# Design review: a minibinder against plasmid maintenance system killer protein

The target was the plasmid maintenance system killer protein from Micrococcaceae, possibly a single domain of it.

Target sequence: MDVSFSSSKLEKVLTSDRELKKKYQMQWVPKIKMRLKELEIAETLEELRHGPGHWHPLTGNLAPMWAGEISGNFRMLVTPGPGGDAAEVTAVTVEDIDDYH

Starting binder sequence: MDERIEKIIKRLKEVVEKLGASELIYEGLAIVLVGAYPKKITEKKIEFLKEIIEELEDFKDLKELGEKLLKKLENGDTNVAELFEEFFEEVEQ

This is the structural model for those sequences.
């Protein structure tokens, strides 16, 4: 899919191996890279639902974002681009990596 | 998604762990498998599978699986479930 970032600062951190390793625990870095790769190579948002990242839509205040797993408590959050149904969405914006306790 | 493919993804995780390969290898193969079924694979997914295969030098059985999968996908064959099922049976022997 087309992958954008909510800010240039976030993009710089998440697309630089050096910056990733400075900000996140070492065991999370390969998972963050895998979630980003999953977003990049998936054709539609619906494809992520069936993948190893356990991507799923969020409800409430966090709708319409989707979350993908990095570590038990940490998730990558994305906002779907235009398209209505997940099978028609071909773009996402990466919003954050956040801890859900 | 097809129940057959869901079963294969679950079994793939178990087999990759049993063979001593990393969880990242499992995730890479699962991403390719989900992306191929039931439709024609993209160039991005083929290139990603080639990267995974390069990391499999120490896992001869998984490397052979990856190479067979690559050949099927490059020929436009999206019926990959049988390949994985046969592989699981061979590993269990």
């Amino acid at each position: 899919m087309d992958v954008s970032f909510s800010s240039s600062k976030l993009e710089k951190v998440l697309t630089s191996d050096r910056e990733l390793k400075k900000k996140y625990q070492m065991q999370w870095v390969p998972k963050i890279k895998m979630r980003l790769k999953e977003l990049e190579i998936a054709e539609t948002l619906e494809e992520l639902r069936h993948g190893p990242g356990h991507w799923h839509p969020l409800t409430g205040n966090l709708a319409p974002m989707w979350a993908g797993e990095i570590s038990g408590n940490f998730r990558m959050l994305v906002t779907p681009g235009p398209g209505g149904d997940a099978a028609e969405v071909t773009a996402v914006t990466v919003e954050d990596i956040d801890d859900y306790h | 998604m097809d129940e057959r493919i869901e079963k294969i993804i679950k079994r793939l995780k178990e087999v990759v762990e049993k063979l001593g390969a990393s969880e990242l290898i499992y995730e890479g193969l699962a991403i390719v498998l989900v992306g191929a079924y039931p439709k024609k694979i993209t160039e991005k997914k083929i290139e990603f599978l080639k990267e995974i295969i390069e990391e499999l030098e120490d896992f001869k059985d998984l490397k052979e699986l990856g190479e067979k999968l690559l050949k099927k996908l490059e020929n436009g064959d999206t019926n990959v479930a049988e390949l994985f099922e046969e592989f699981f049976e061979e590993v269990e022997q």

All structures and outcomes here were computed rather than measured, so every effect on binding is a prediction.

## Round 1: L24W

The model suggested that L24W left affinity for the target lower than in the starting design. In the binder's second helix, L24 had rested against target P30 and M34, whereas tryptophan kept only M34. The bulky indole probably could not settle against both nonpolar side chains as leucine had. The starting design remained the current lead.

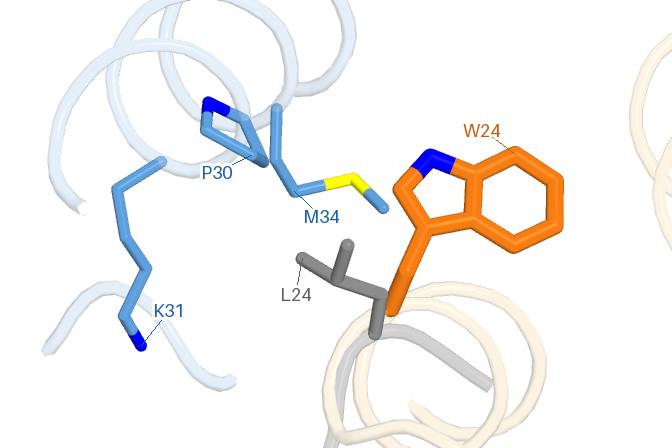
L24W beside target P30, K31 and M34, with the old side chain in gray, the new one in orange and target residues in blue. Only one of the repeated predictions is pictured each time, with dashes for its possible hydrogen bonds; the discussion ignores those that don't recur across predictions.

## Round 2: Y26K and V34A

In the presence of Y26K and V34A, both in helix 2, predicted binding appeared diminished. The ring of binder Y26 had lain against target P52, while lysine found no lasting partner. A34 still reached target H50. Elsewhere, binder E23 gained packing against target P30 and K31, but binder M1, L24 and K44 lost target H50, P30 and I41, respectively. Reduced nonpolar contact at either substituted position could have been responsible, and neither change was kept.

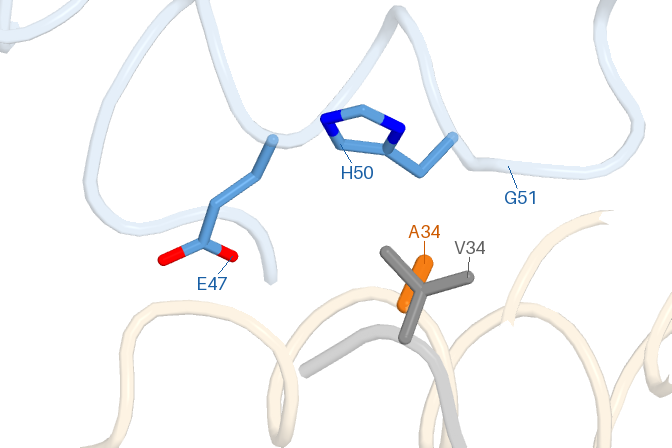
V34A with target E47, H50 and G51.

## Round 3: K45Y

Summed up in a word, the prediction for K45Y was worse. In helix 3, binder K45 had leaned on target I41 and formed a salt bridge with target E47. Tyrosine preserved the packing but offered the glutamate only a neutral hydrogen bond, which suggested that positive charge mattered beside this acidic part of the target. Lysine stayed.

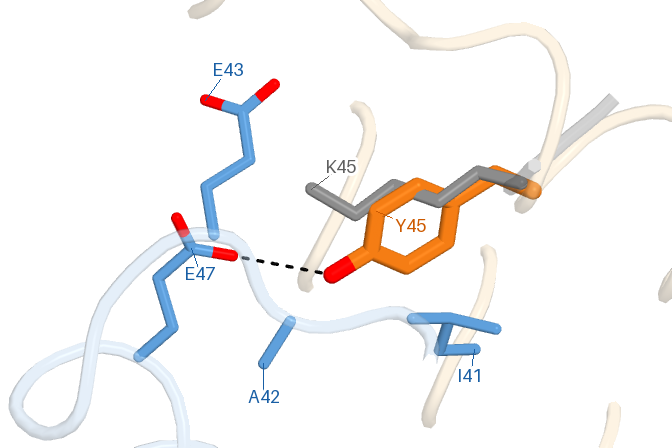
K45Y with target I41, A42, E43 and E47.

## Round 4: K39R

K39R, compared with the current lead, was predicted to preserve affinity. This binder loop lysine had only grazed target E43 and E47. Arginine formed salt bridges with both, while binder K44 lost contact with target I41. That loss may have offset the gain, or the new ion pairs may have barely repaid the cost of shedding water. The substitution was not carried forward.

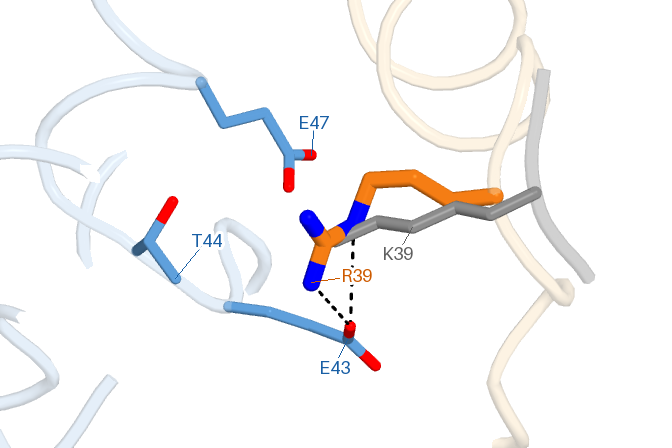
K39R with target E43, T44 and E47.

## Round 5: P38F and E47N

The model suggested that binder substitutions P38F and E47N left affinity higher than before. P38, in helix 2, had made no stable target contact, whereas phenylalanine lay against target H50. Binder position 47, in helix 3, engaged the target neither before nor after. Binder K45 also gained a hydrogen bond to the backbone of target I41.

An aromatic ring against histidine was the most direct explanation, although neither substitution was tested alone and removing a negative charge could also have helped. Both were carried forward into the current lead.

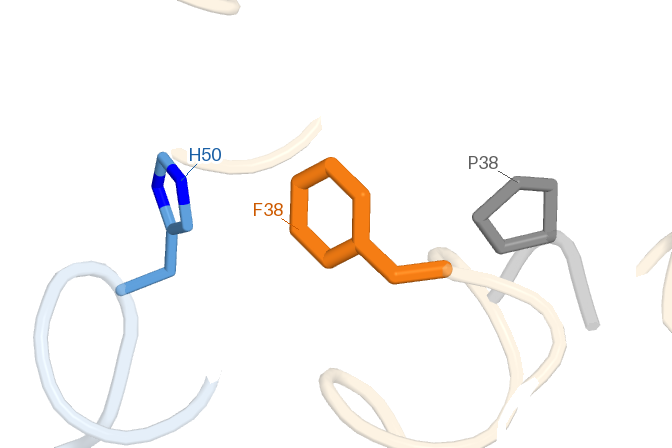
P38F with target H50.

## Round 6: I31L and F38H

With I31L and F38H in helix 2, modelled binding appeared weaker. Binder I31 had touched target M34, E38, I41 and P52, and leucine kept all but M34. Histidine at binder position 38 met target E47 instead of H50. Binder Y26 also lost target P52, although binder V34 gained target E47 and binder K45 formed a salt bridge with target E43. Losing the ring contact with H50 was a plausible cause, but the substitutions could not be separated, and both were dropped.

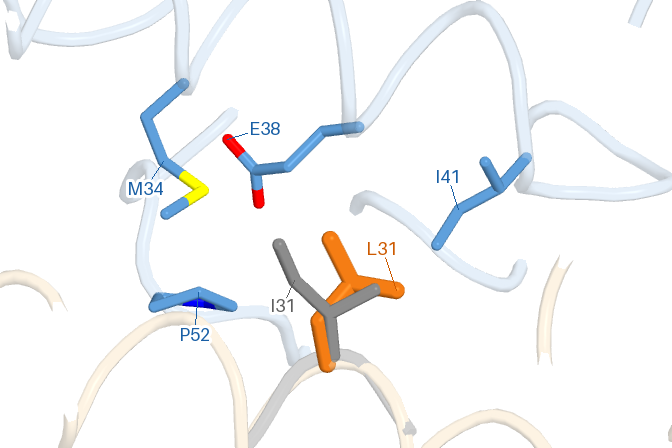
I31L with target M34, E38, I41 and P52.

## Round 7: I31A and K40R

In a word, the computed effect of I31A with K40R was neutral. Of the isoleucine's target partners, alanine retained only P52. In the binder loop, K40 had lain against target E43 and E47, and arginine kept only E43. Binder K44 gained target E40, while binder E27 came close to the similarly charged target E38. Giving up so much packing at no apparent cost hinted that binder position 31 did not need bulk. The current lead was unchanged.

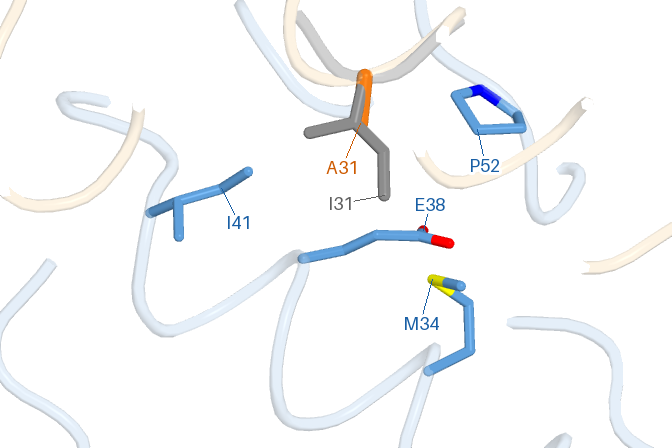
I31A with target M34, E38, I41 and P52.

## Round 8: E23K and T42V

E23K and T42V, compared with the current lead, were predicted to reduce affinity. Binder E23, in helix 2, had formed a salt bridge with target K31, and lysine put two positive charges together instead. In the loop, V42 touched target E43 as threonine had. Binder V34 gained target E47 and binder F38 gained target E46 and E47, while binder I31 lost target M34. Charge reversal seemed the likelier cause, though a nonpolar valine beside glutamate may have contributed. Neither was retained.

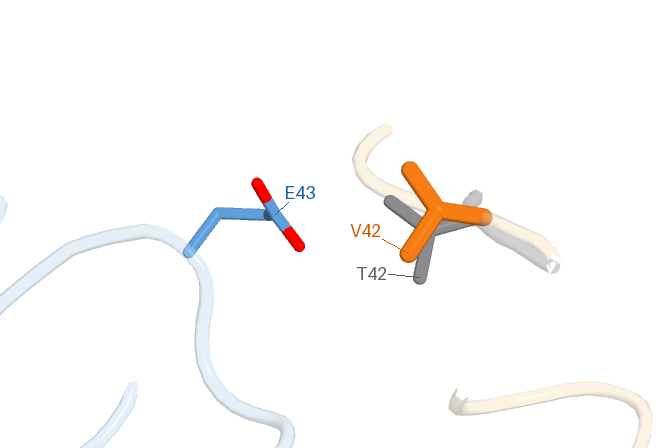
T42V with target E43.

## Round 9: L24Y and K45R

The model suggested that L24Y and K45R left affinity far lower than before. Like tryptophan earlier, tyrosine at binder position 24 held target M34 but lost P30. R45 kept the lysine's salt bridge with target E47 and its hydrogen bond to the backbone of target I41, and also packed against I41. Suspicion therefore fell on the aromatic ring, but the contacts did not explain the size of the drop, and arginine was never tested alone. The pair was discarded.

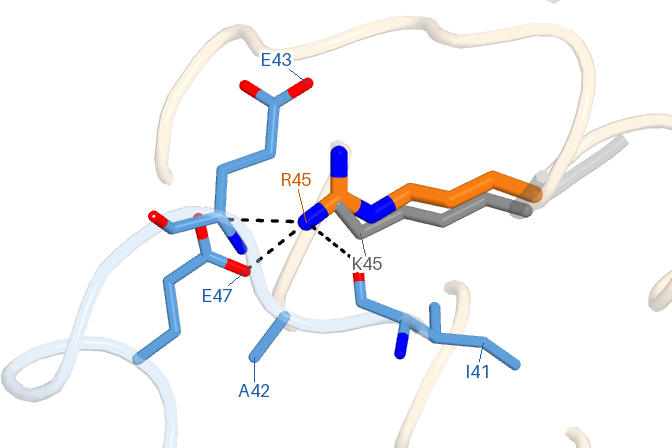
K45R with target I41, A42, E43 and E47.

## Round 10: I31S

In the presence of I31S, predicted binding appeared enhanced. Isoleucine had pressed against target M34, E38, I41 and P52, whereas serine only brushed the last three. Further along helix 2, binder V34 gained target E47 and binder F38 gained target E46, while binder E27 drew near the negative charge of target E38.

The contacts alone did not explain the gain. A small side chain may have let the helix seat more comfortably, or avoided covering the target glutamate with hydrocarbon. I31S joined P38F and E47N in the current lead.

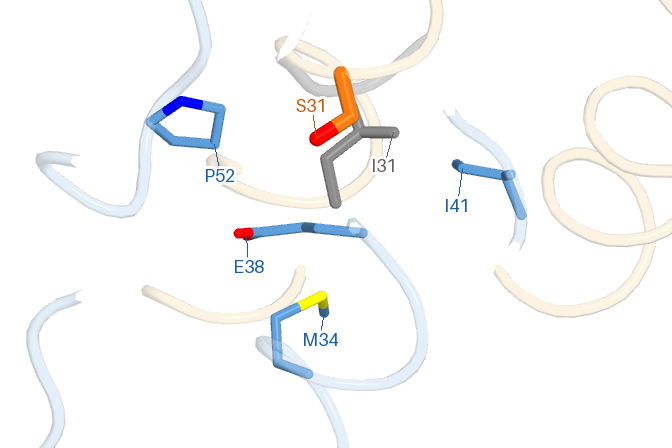
I31S with target M34, E38, I41 and P52.

## Round 11: V34A

The one-word prediction for V34A was worse. Binder V34 had contacted target E47 and H50, and alanine reached only H50. Binder M1 also lost target H50, and binder F38 lost target E46 and E47. Tested alone this time, the substitution suggested that valine's branched side chain filled space beside the histidine and supported the surrounding packing. Valine was retained.

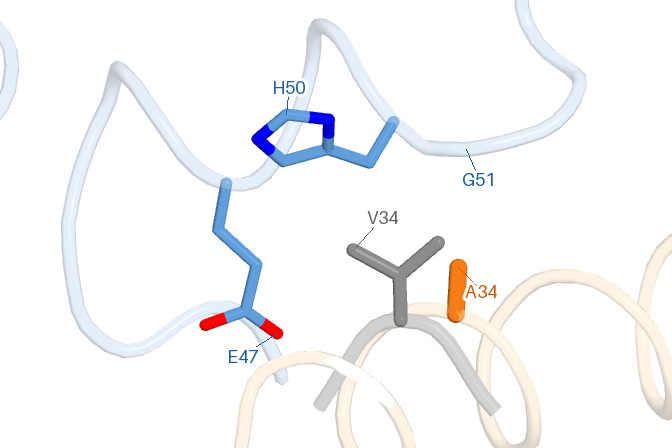
V34A with target E47, H50 and G51.

## Round 12: M1T and L24V

Relative to the current lead, M1T and L24V were predicted to reduce affinity. At the binder's N terminus, threonine gave up the methionine's contact with target H50. V24 kept target P30 but lost M34, the reverse of the aromatic replacements, probably because it was too short to span both. Binder V34 and F38 also lost their contacts with target glutamates. Either substitution could have been costly, and both were set aside.

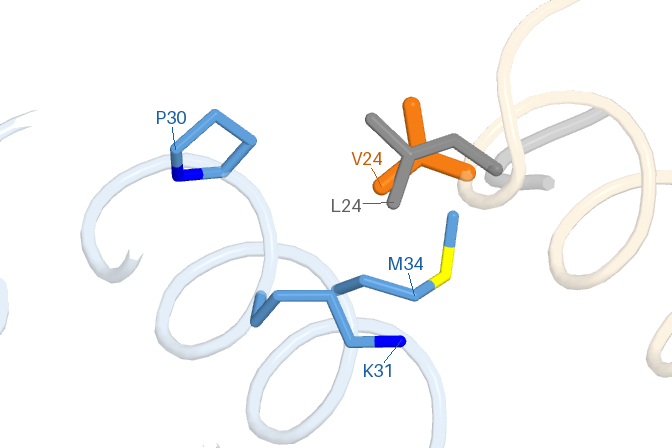
L24V with target P30, K31 and M34.

## Round 13: S31A and D58N

The model suggested that S31A and D58N left affinity about where it was. Alanine exchanged the serine's glancing contacts with target E38, I41 and P52 for firmer packing against P52 alone. Binder position 58, in a loop, had no persistent target contact as either aspartate or asparagine, so its charge probably mattered little. The current lead stood.

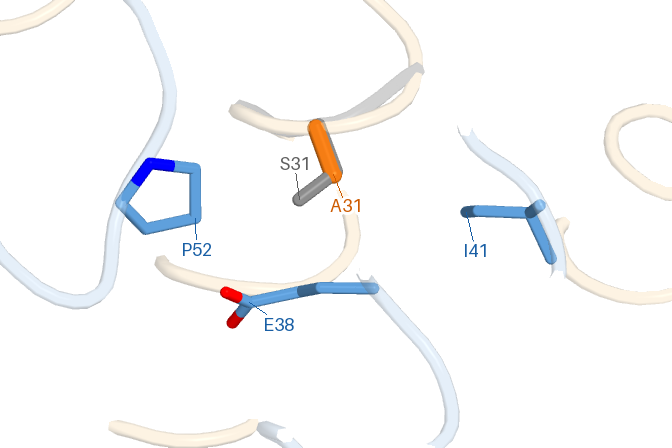
S31A with target E38, I41 and P52.

## Round 14: S31A

With S31A alone, modelled binding appeared essentially unaffected. The binder's new methyl group again rested on target P52, where serine had made only light contact. This suggested that small size counted for more than the hydroxyl. Alanine had also roughly matched isoleucine when paired with K40R, however, so its exact standing remained uncertain. Serine stayed.

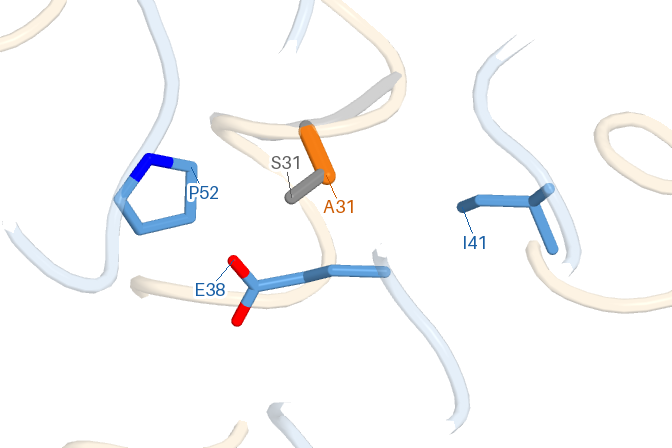
S31A beside target E38, I41 and P52.

## Round 15: L24I and K40S

Put in a word, the predicted effect of L24I with K40S was neutral. I24 kept the leucine's contacts with target P30 and M34 and added target K31. In the binder loop, S40 hydrogen-bonded to target E43 and E47, against which lysine had packed, while binder V34 lost target E47. Each new side chain retained its predecessor's partners, which probably made for an even exchange. Neither was adopted.

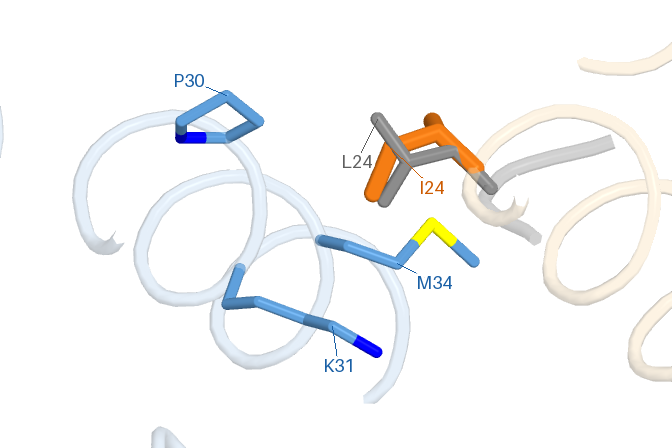
L24I with target P30, K31 and M34.

## Round 16: F38Y and T42D

F38Y and T42D, set against the current lead, were predicted to reduce affinity. Binder F38 had covered target E46, E47 and H50, but tyrosine kept only H50. D42 placed a negative charge next to target E43, where threonine had simply rested. Binder V34 and K40 both lost target E47. Repulsion from the acidic patch was a reasonable inference, although the added tyrosine hydroxyl may also have fitted poorly. The pair was dropped.

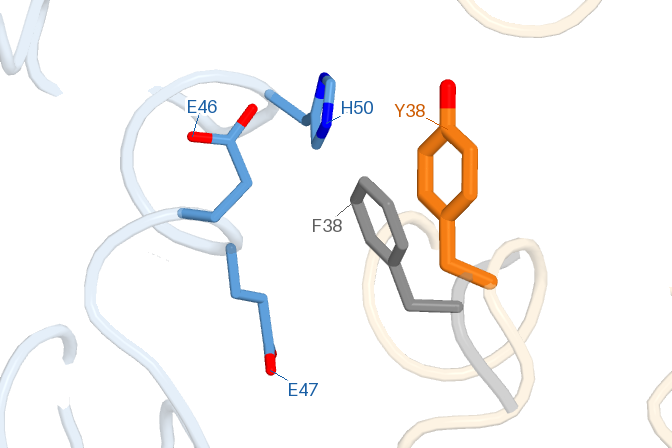
F38Y with target E46, E47 and H50.

## Round 17: I5L and S31A

The model suggested that I5L and S31A left affinity roughly unchanged. In helix 1, binder I5 had made no lasting target contact, and leucine only skimmed target H50. A31 again settled on target P52. Binder V34 lost target E47, and binder F38 lost target E46 and E47, without an evident penalty. Those contacts alone were therefore unlikely to explain earlier gains or losses. The current lead was kept.

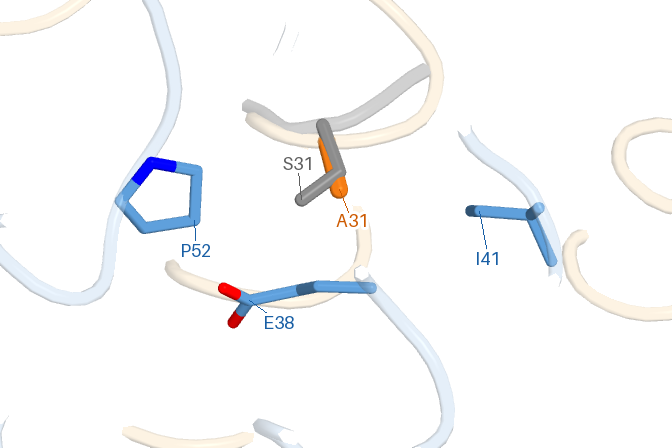
S31A near target E38, I41 and P52.

## Round 18: I9V and V34E

In the presence of I9V and V34E, predicted binding appeared greatly diminished. Shortening binder I9, in helix 1, removed a faint contact with target H50. Binder V34 had sat against target E47 and H50, whereas glutamate merely grazed target H50, G51 and P52. Binder F38 also lost target E46 and E47, and binder K40 lost target E43. Replacing nonpolar packing with a carboxylate near an acidic surface was the likelier cause, though it was not isolated. Neither substitution went forward.

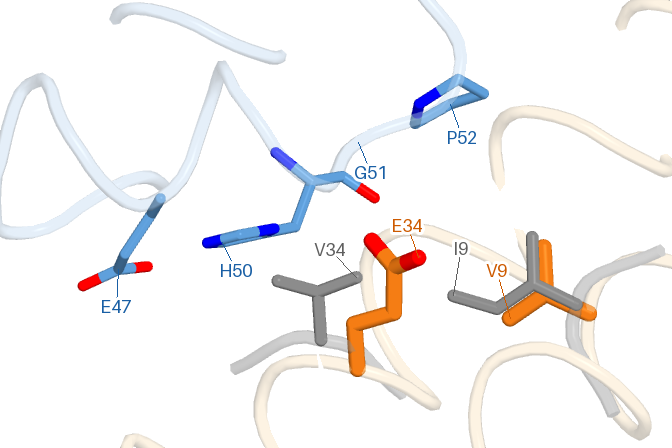
V34E and I9V with target E47, H50, G51 and P52.

## Round 19: L24I and S31A

L24I and S31A, compared with the current lead, were predicted to preserve affinity. I24 again added target K31 to the leucine's contacts with P30 and M34, and A31 firmed up the serine's light touch on target P52. Binder E27 no longer sat close to target E38, but easing that likely repulsion brought no clear benefit. Both changes roughly conserved side-chain size, which probably explained their tolerance. The current lead remained in place.

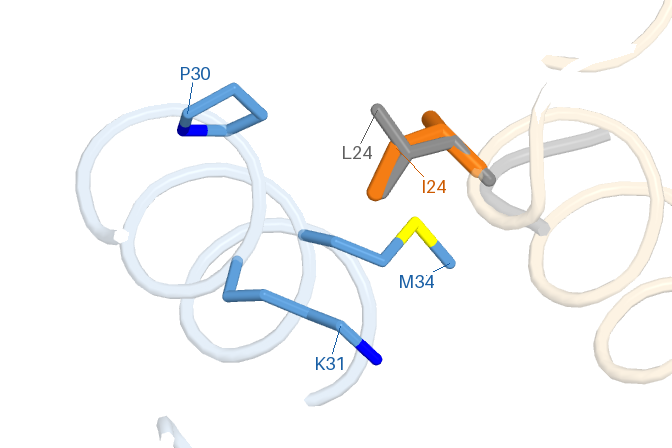
L24I with target P30, K31 and M34.

## The final design

The best design overall came from round 10 and carried I31S, P38F and E47N. It was predicted to bind far better than the starting design, and its interface was modelled with confidence.

Final binder sequence: MDERIEKIIKRLKEVVEKLGASELIYEGLASVLVGAYFKKITEKKINFLKEIIEELEDFKDLKELGEKLLKKLENGDTNVAELFEEFFEEVEQ

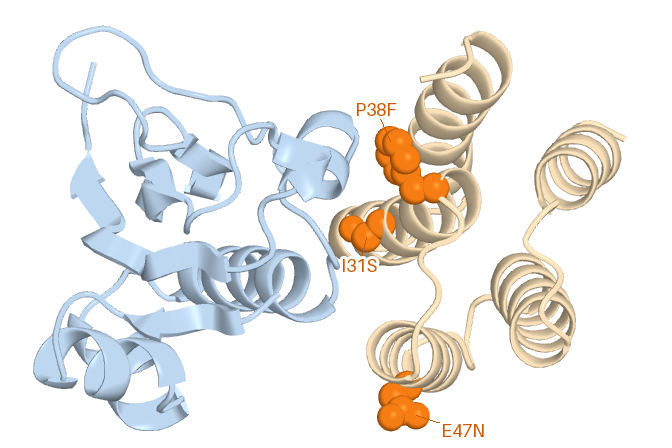
The whole final complex, with the target in pale blue, the binder in pale orange and the side chains changed by I31S, P38F and E47N as orange spheres.

## What this target wants from a binder

Along helix 2, the predictions favored carefully sized side chains. Binder position 24 did best with leucine or isoleucine spanning target P30 and M34, while position 31 suited a small residue, with serine and alanine about level. Around target H50, the favored arrangement was binder V34 and F38, with M1 alongside. Binder A30 on target P52, K44 on target E40 and I41, and F48 on target M34, K37 and I41 supplied further packing, but were never varied.

The predictions also favored complementary charge. Binder E23 paired with target K31, and the unvaried binder E27 with target K31 and R35. Facing the acidic target E43 and E47, the preferred design had lysine at position 45, uncharged threonine at 42 and lysine at 40, where serine and arginine also appeared tolerable.

The clearest substitutions to avoid, each predicted to weaken binding by itself, were L24W, V34A and K45Y. Paired substitutions argued less directly against tyrosine or valine at binder position 24, histidine or tyrosine at 38, a positive charge at 23 and a negative charge at 34 or 42. Extra contacts did not reliably improve predicted affinity, and side-chain size and local charge were the better guides.